# A nanobody against an AraC/XylS-type helix-turn-helix protein

The surface this nanobody covers is largely helical, with connecting loops and a short strand at the end of the chain. It belongs to an HTH araC/xylS-type domain-containing protein from Spirochaetota.

Target sequence: MEYWVGFKGAHFELLRERGFLNPQQPFVEIGLQNDILDLYSEILEEVRDQKPLYQIVASAKILSLIAEINACARRRAQTSHAAQIVESAKFIMAEKIYGDIDISSIASQLGISVSRLNEIFKTYTSMTPYQYYIHIKIHAAKNLLEQGDLSVKEVAYRLGFEDQYHFSRLFKQKTGIAPSQWRAFMYE

Starting nanobody: QVQLQESGGGLVQPGGSLRLSCAASGSIFNINDRGWYRQAPGKQREPVAISESSGRTGYAEPVKGRFTISRDNAQNKVYLQMNSLKPEDTAVYYCWLHDVGRFDLSWGQGTQVTVSS

Backbone model:
Amino acid sequence: MEYWVGFKGAHFELLRERGFLNPQQPFVEIGLQNDILDLYSEILEEVRDQKPLYQIVASAKILSLIAEINACARRRAQTSHAAQIVESAKFIMAEKIYGDIDISSIASQLGISVSRLNEIFKTYTSMTPYQYYIHIKIHAAKNLLEQGDLSVKEVAYRLGFEDQYHFSRLFKQKTGIAPSQWRAFMYE
Amino acid sequence: QVQLQESGGGLVQPGGSLRLSCAASGSIFNINDRGWYRQAPGKQREPVAISESSGRTGYAEPVKGRFTISRDNAQNKVYLQMNSLKPEDTAVYYCWLHDVGRFDLSWGQGTQVTVSS
């Protein structure tokens, strides 16, 4: 699916001179950006409504769109490596969901310090790596409890908890519902 | 910061119905679970209903078949339709939001539901 807008004028030429519009590199990969989509929608609304002076307002918004695309591209290039590290860490944790993890080992495997891993992981996920690991374990626990084949103790053990009572408290803390109640609560 | 506001509580006769509403405002991650808890005088707060972001719902045994949770994601609201109310349903009802992406829980102020003849 493509969204497009056409523009011309002297102020867009200034953007070209400053490298924001480069015919030699006409494509910029920025992913899905809600802010940019919202700005695009505002431009469409202005053109559709056609209130007095709408062309001037639309032109200003198109300038803003170009600026935001460039700012987004620069931010993503600056954070691209950090985002890749976070996704790699998530993958390692998912592979070990039925066991346990060592955050130091993950950081070493990814070539960074534990302090740096904690920092970027919290920036991108709002959680520490260990909090995220617990989060995905709780999700897996819900599925195992719903299947009905395992007791609460067996689910806790399967997911690498040595103490079913700690698991039960943690599960209730994270879901609001005790593991023993979960199956009946979500049944029907 | 997420802010939750309940409405729709009140006094109702046994067998009657009420519909609770909870509006959420503030910065909310796209994936969130919503629900209702209640607390009767002198008792611990207990879960009543949950609406997971996936669309799945769950209910406490005493309310199954009588209460229905639903949500309106466009308005950031969750509802609890309470039918066939019993005196045992008398409690303060709290709405609840778990922001899965932020690993964070938010609670409303509570709304009183009283079921008496």

All structures and outcomes here are computed predictions, not laboratory measurements. Each mutant is compared with its parent, the best design up to that point, and residues are numbered sequentially along each chain.

## The binder's CDR loops

Would you expect G58Y, in CDR2, to destabilise the binder–target complex? Yes, the complex is likely destabilised. Neither the starting nanobody nor the mutant can be placed reliably on the target, so contacts cannot explain why. The binder keeps Gly58.

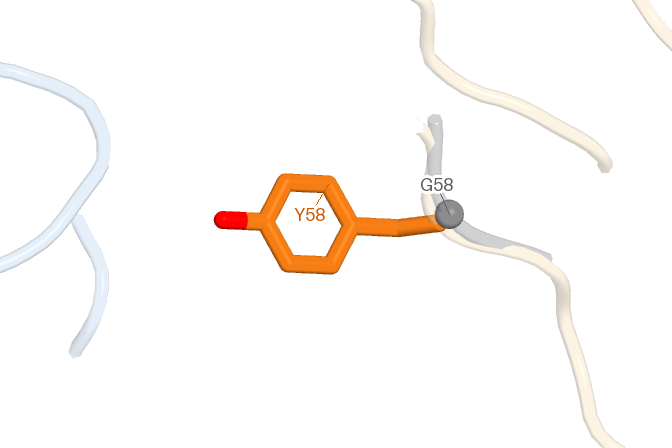
G58Y, with the old binder laid onto the new pose, the old residue gray and the new orange; target residues, blue in close-ups, are too distant to appear. Here and below, any dashes link polar atoms that lie close in one sampled model; the discussion ignores those that don't recur across predictions.

How would binding shift if the binder took on N32D/D104E? It is predicted to strengthen, and this mutant becomes the parent. The nanobody now has a defined pose, although neither its Asp32 in CDR1 nor its Glu104 in CDR3 makes a lasting target contact. The pair adds a negative charge and lengthens an acidic side chain, but this comparison cannot divide the credit.

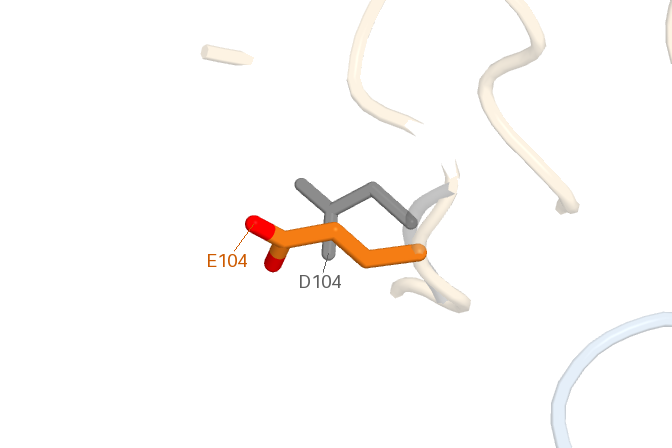
D104E, with the old binder laid onto the new pose and no target residue near enough to draw.

In the computational model, does H98N tighten or loosen the complex? It tightens it greatly, and is carried forward. In CDR3, His98 hydrogen-bonds to the backbone of target Lys174 and rests against that residue. Asn98 keeps the bond without the packing, so the smaller amide may supply the same bond with less crowding.

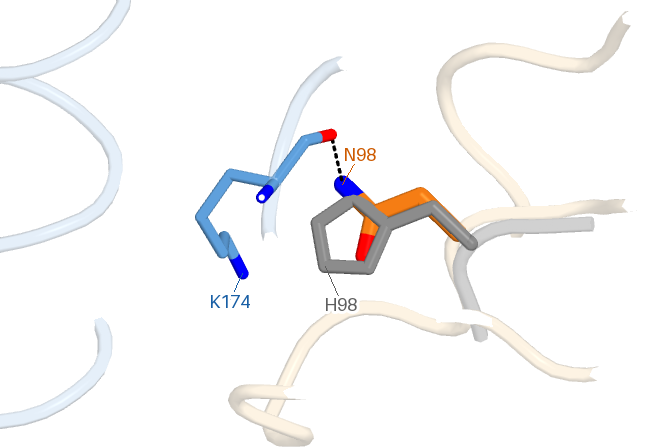
H98N beside target Lys174.

Is the F29S mutant predicted to be a stronger binder? No, it is predicted to be weaker. In CDR1, Phe29 only grazes target Ser126, and serine makes no lasting contact. The pose shifts: binder Tyr37 loses its packing against target Gly176, while binder Thr57 gains a backbone hydrogen bond with target Glu188. The ring may therefore matter mainly for shaping its loop.

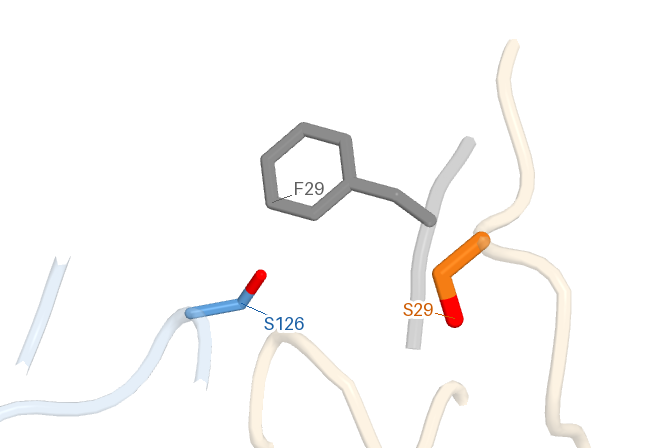
F29S near target Ser126.

## The target's C-terminal region and neighbouring helices

Would you expect G58K to destabilise the complex? Yes, it is likely destabilised. Binder Gly58 lightly brushes target Phe185 and Met186. Lysine forms a salt bridge with target Glu146, hydrogen-bonds to the backbone of Trp182 and lies against the target's Trp182, Phe185 and Tyr187.

However, binder Tyr59 loses its backbone hydrogen bond with target Phe185, and binder Glu52 and Arg56 leave target Met186. Since tyrosine also fares worse here, glycine's small size or backbone freedom may suit CDR2.

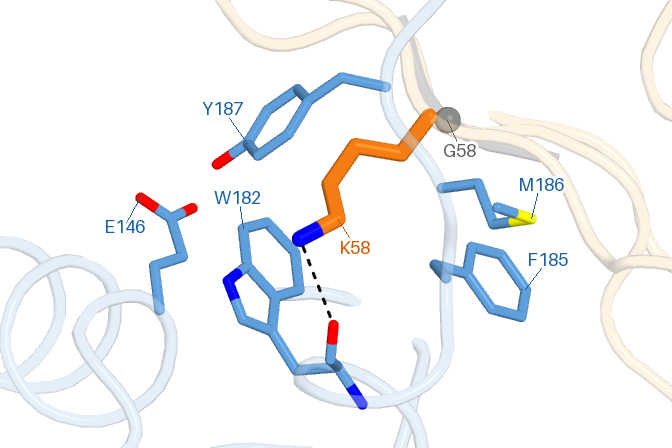
G58K among target Glu146, Trp182, Phe185, Met186 and Tyr187.

How would binding shift with F103L? It is expected to weaken. In CDR3, Phe103 sits against target Gln131, Ile134 and Leu170, whereas leucine only skims target Gln173 and Lys174. Leucine is still hydrophobic, but its shape apparently fails to reach the patch the ring covers.

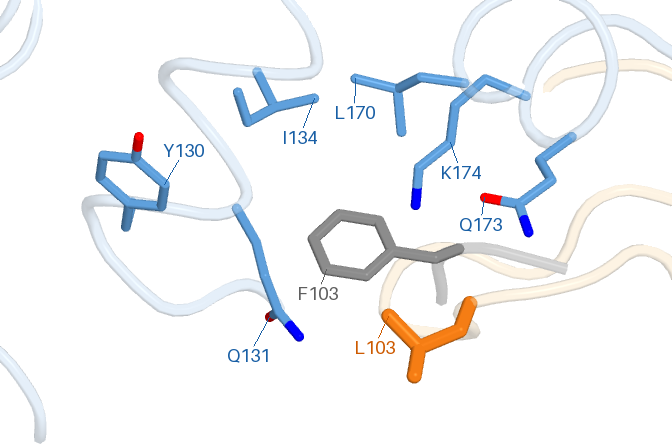
F103L with target Gln131, Ile134, Leu170, Gln173 and Lys174.

In the model, does I50E/W96L tighten or loosen the complex? It loosens it severely, leaving no reliable pose. In the parent, Ile50 of CDR2 nestles against target Ile177, Trp182 and Phe185, and Trp96 of CDR3 covers target Thr175 and Gly176. Burying a charge in a hydrophobic patch and removing a broad ring could each be costly, but their effects are not separated.

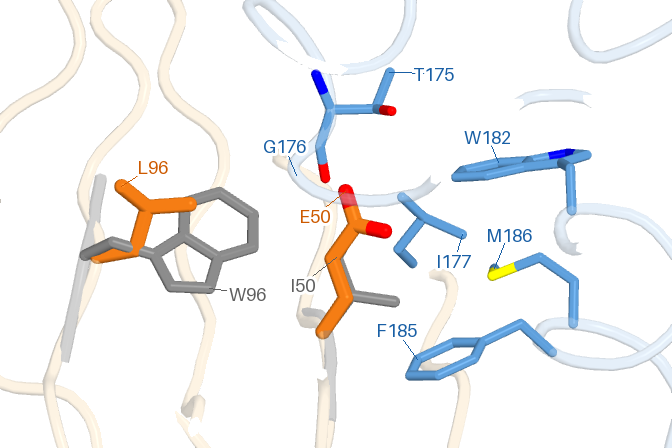
I50E/W96L laid onto the parent's pose, with target Thr175, Gly176, Ile177, Trp182 and Phe185.

## CDR1 and CDR3 along the helical face

Is the D32N mutant a stronger binder in the model? No, it is predicted to be weaker. Binder Asp32 makes glancing contact with target His135 and His139, while asparagine has no steady partner. Contacts also rearrange around CDR2, where Tyr59 loses its backbone bond to target Phe185. Because binder Glu104 remains, this reversal shows that Asp32 itself contributes, perhaps through its charge.

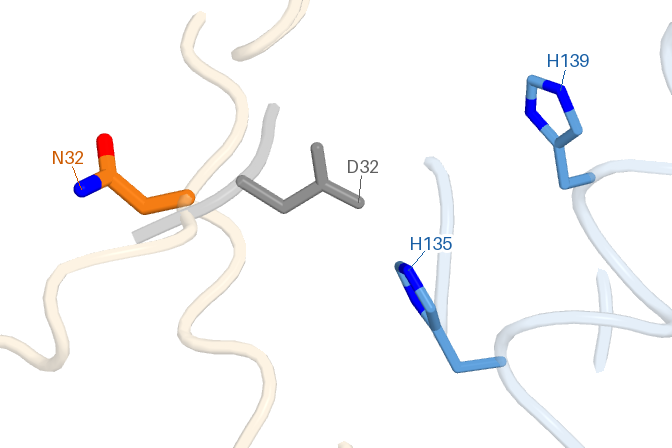
D32N near target His135 and His139.

Would you expect F103W to destabilise the complex? No, the complex is likely stabilised, and this mutant becomes the parent. Binder Trp103 keeps phenylalanine's contacts with target Gln131 and Leu170, gives up Ile134, and adds the target's Tyr130 and Lys174. The larger indole plausibly spans this gap between helices more fully.

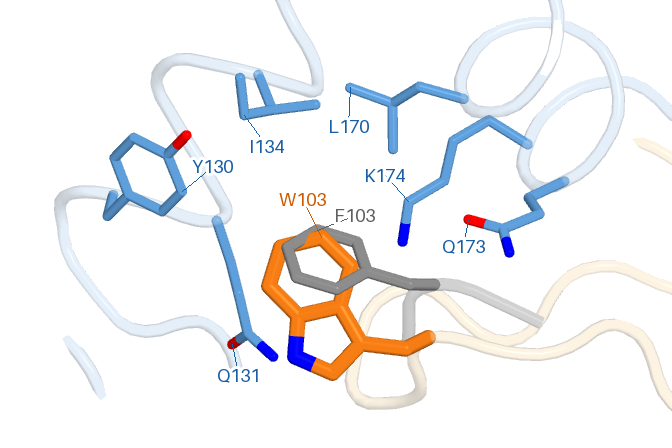
F103W among target Tyr130, Gln131, Ile134, Leu170 and Lys174.

How would binding shift if the binder took on F29S/R102K? It is predicted to weaken sharply. Binder Ser29 loses the faint contact with target Ser126, and Lys102 in CDR3 lacks the hydrogen bond that Arg102's backbone makes to target Lys174. Binder Val100 and Leu105 also come away from target Met127 and Gln173, respectively. F29S is unfavorable alone in an earlier parent, so the loss cannot simply be assigned to R102K.

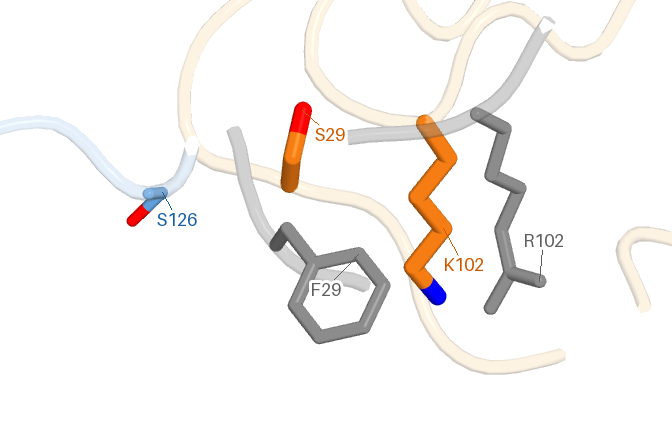
F29S/R102K with target Ser126.

In the model, does N30I/R102K tighten or loosen the complex? Neither; its modelled stability is about the same, and the parent stays. In CDR1, Asn30 has no steady partner, whereas Ile30 leans on target Ser126. Binder Lys102 keeps the backbone bond to target Lys174 this time, and the backbone of binder Gly101 gains one to target Gln131. Lysine can thus preserve the main-chain contact, although the added contacts bring no net gain.

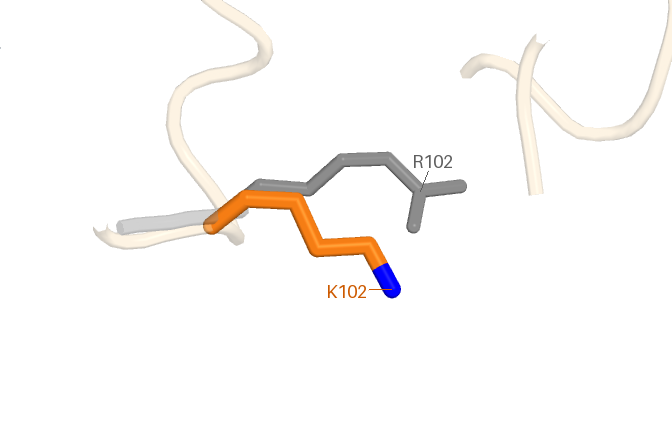
R102K, with no target residue near enough to draw.

Is the N30I/R34M mutant predicted to bind more strongly? No, it is expected to bind about as well, and is not carried forward. Binder Ile30 again meets target Ser126. Position 34, also in CDR1, holds no lasting target contact as arginine or methionine, which may be why losing its charge is tolerated in this pair.

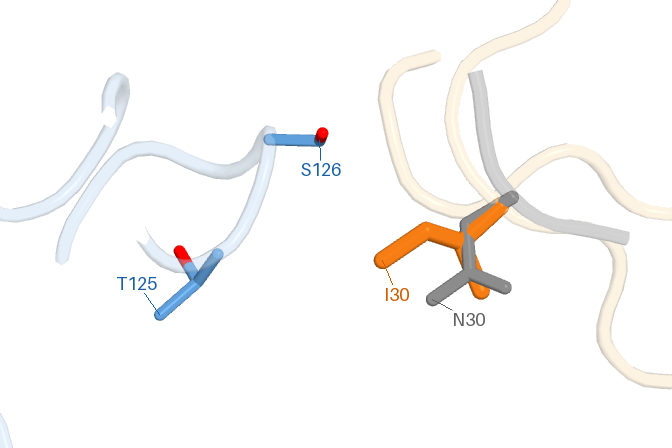
N30I beside target Thr125 and Ser126.

Would you expect W103I to destabilise the complex? No, stability likely stays about the same, and the parent keeps Trp103. Isoleucine trades packing against target Tyr130, Gln131, Leu170 and Lys174 for light contact with Gln173 and Lys174. Binder Phe29 settles against target Ser126, which might compensate. Still, the contacts do not fully explain why isoleucine is tolerated where leucine fares poorly.

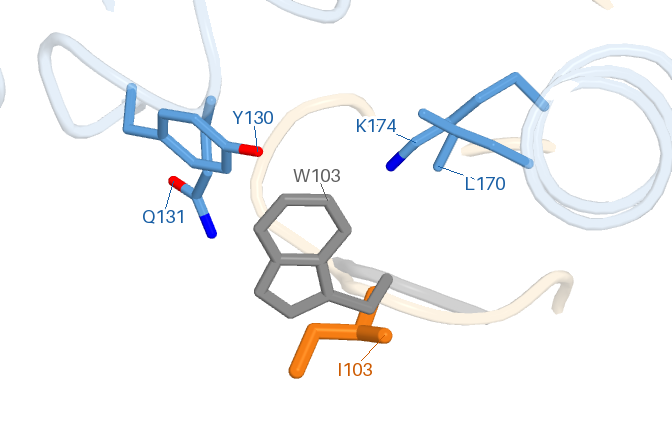
W103I with target Tyr130, Gln131, Leu170 and Lys174.

How would binding shift with G101N/W103I? It is predicted to weaken. Binder Ile103 again gives up the indole's packing. In CDR3, Gly101 brushes target Lys122, Ser126 and Gln131, while Asn101 bonds through its backbone to that glutamine. Since W103I alone is about neutral, G101N is the likely liability in this pair, perhaps because the loop needs glycine's flexibility.

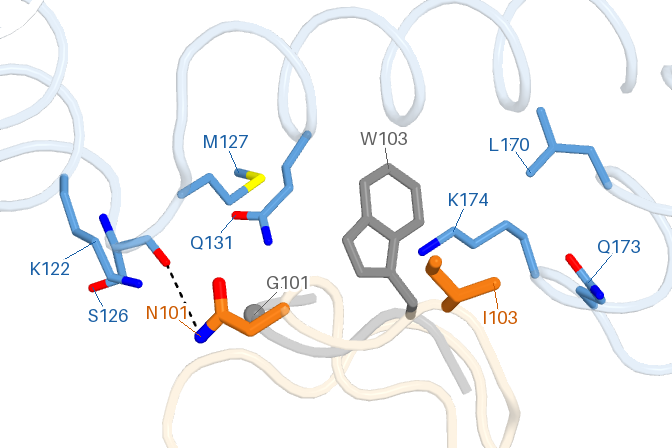
G101N/W103I with target Lys122, Ser126, Gln131, Leu170, Gln173 and Lys174.

In the model, does N30I alone tighten or loosen the complex? It loosens it. Binder Ile30 rests on target Ser126, a contact asparagine lacks, so the contacts do not explain the loss. A hydrophobic group may be a poor match for this polar spot, with the cost somehow offset by R102K or R34M in the paired mutants.

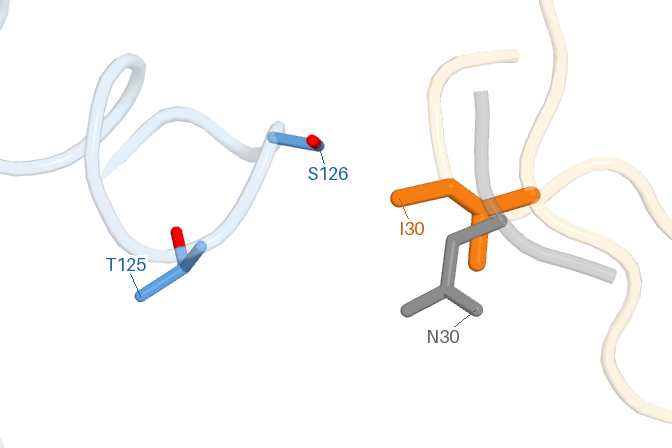
N30I with target Thr125 and Ser126.

Is the W103Y mutant predicted to be a stronger binder? No, it is computed to be far weaker. Tyrosine keeps contact with target Gln131 and Lys174, reaches Ile134 and bonds through its backbone to Gln173, but leaves the target's Tyr130 and Leu170. Binder Arg102 also loses its backbone bond to target Lys174. Because isoleucine sheds more packing with little effect, a disturbed loop or an awkwardly placed hydroxyl is the likelier cause.

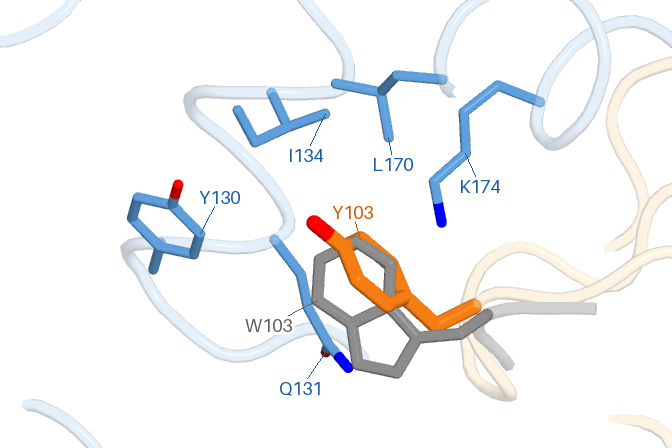
W103Y among target Tyr130, Gln131, Ile134, Leu170 and Lys174.

Would you expect D32N to destabilise the complex now that the binder carries Trp103? Yes, it is likely destabilised, and by a large margin. The light contact between binder Asp32 and target His135 disappears, and binder Asn98 loses the packing against target Lys174 that it has in this parent. The swap changes charge but hardly size, suggesting longer-range electrostatics or support for the neighbouring loop.

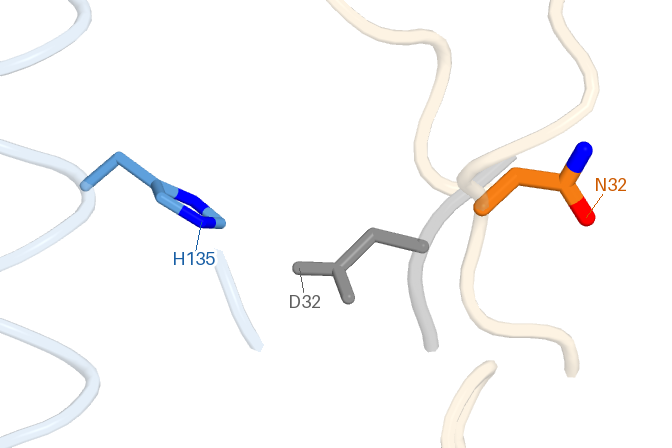
D32N near target His135.

## The whole interface

The best design overall carries N32D/H98N/F103W/D104E. It is predicted to bind far better than the starting nanobody, with moderate confidence in the modelled interface.

Final sequence: QVQLQESGGGLVQPGGSLRLSCAASGSIFNIDDRGWYRQAPGKQREPVAISESSGRTGYAEPVKGRFTISRDNAQNKVYLQMNSLKPEDTAVYYCWLNDVGRWELSWGQGTQVTVSS

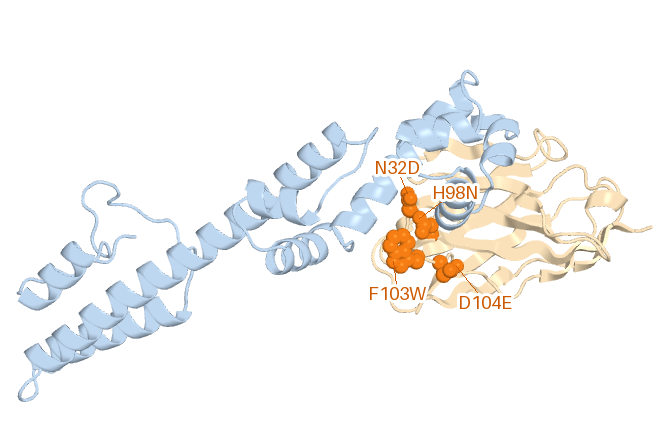
The final complex, with the target pale blue, the binder pale orange and the side chains of N32D/H98N/F103W/D104E as orange spheres.

The predictions favor a CDR3 arranged around target Lys174, with a compact hydrogen-bonding side chain at binder position 98 and a backbone bond from position 102. At binder position 103, tryptophan reaches target Tyr130 and Leu170, although isoleucine does about as well.

Elsewhere, the favored design sets hydrophobic Ile50 against target Ile177, Trp182 and Phe185, and aromatic Tyr37 and Trp96 over target Gly176. Binder Thr57 and Tyr59 pair backbone to backbone with the target's terminal strand. Salt bridges join binder Asp33 and Glu52 to target Lys142, binder Arg56 to target Glu146, and binder Lys64 to target Glu188. None of these binder positions is tested alone.

The predictions also favor keeping the binder's aromatic Phe29, acidic Asp32, Gly58 and probably Gly101, despite their sparse contacts. They argue against leucine or tyrosine at 103, bulky residues at 58, N30I alone and I50E/W96L. Above all, they favor preserving the existing fit of the loops over simply adding contacts.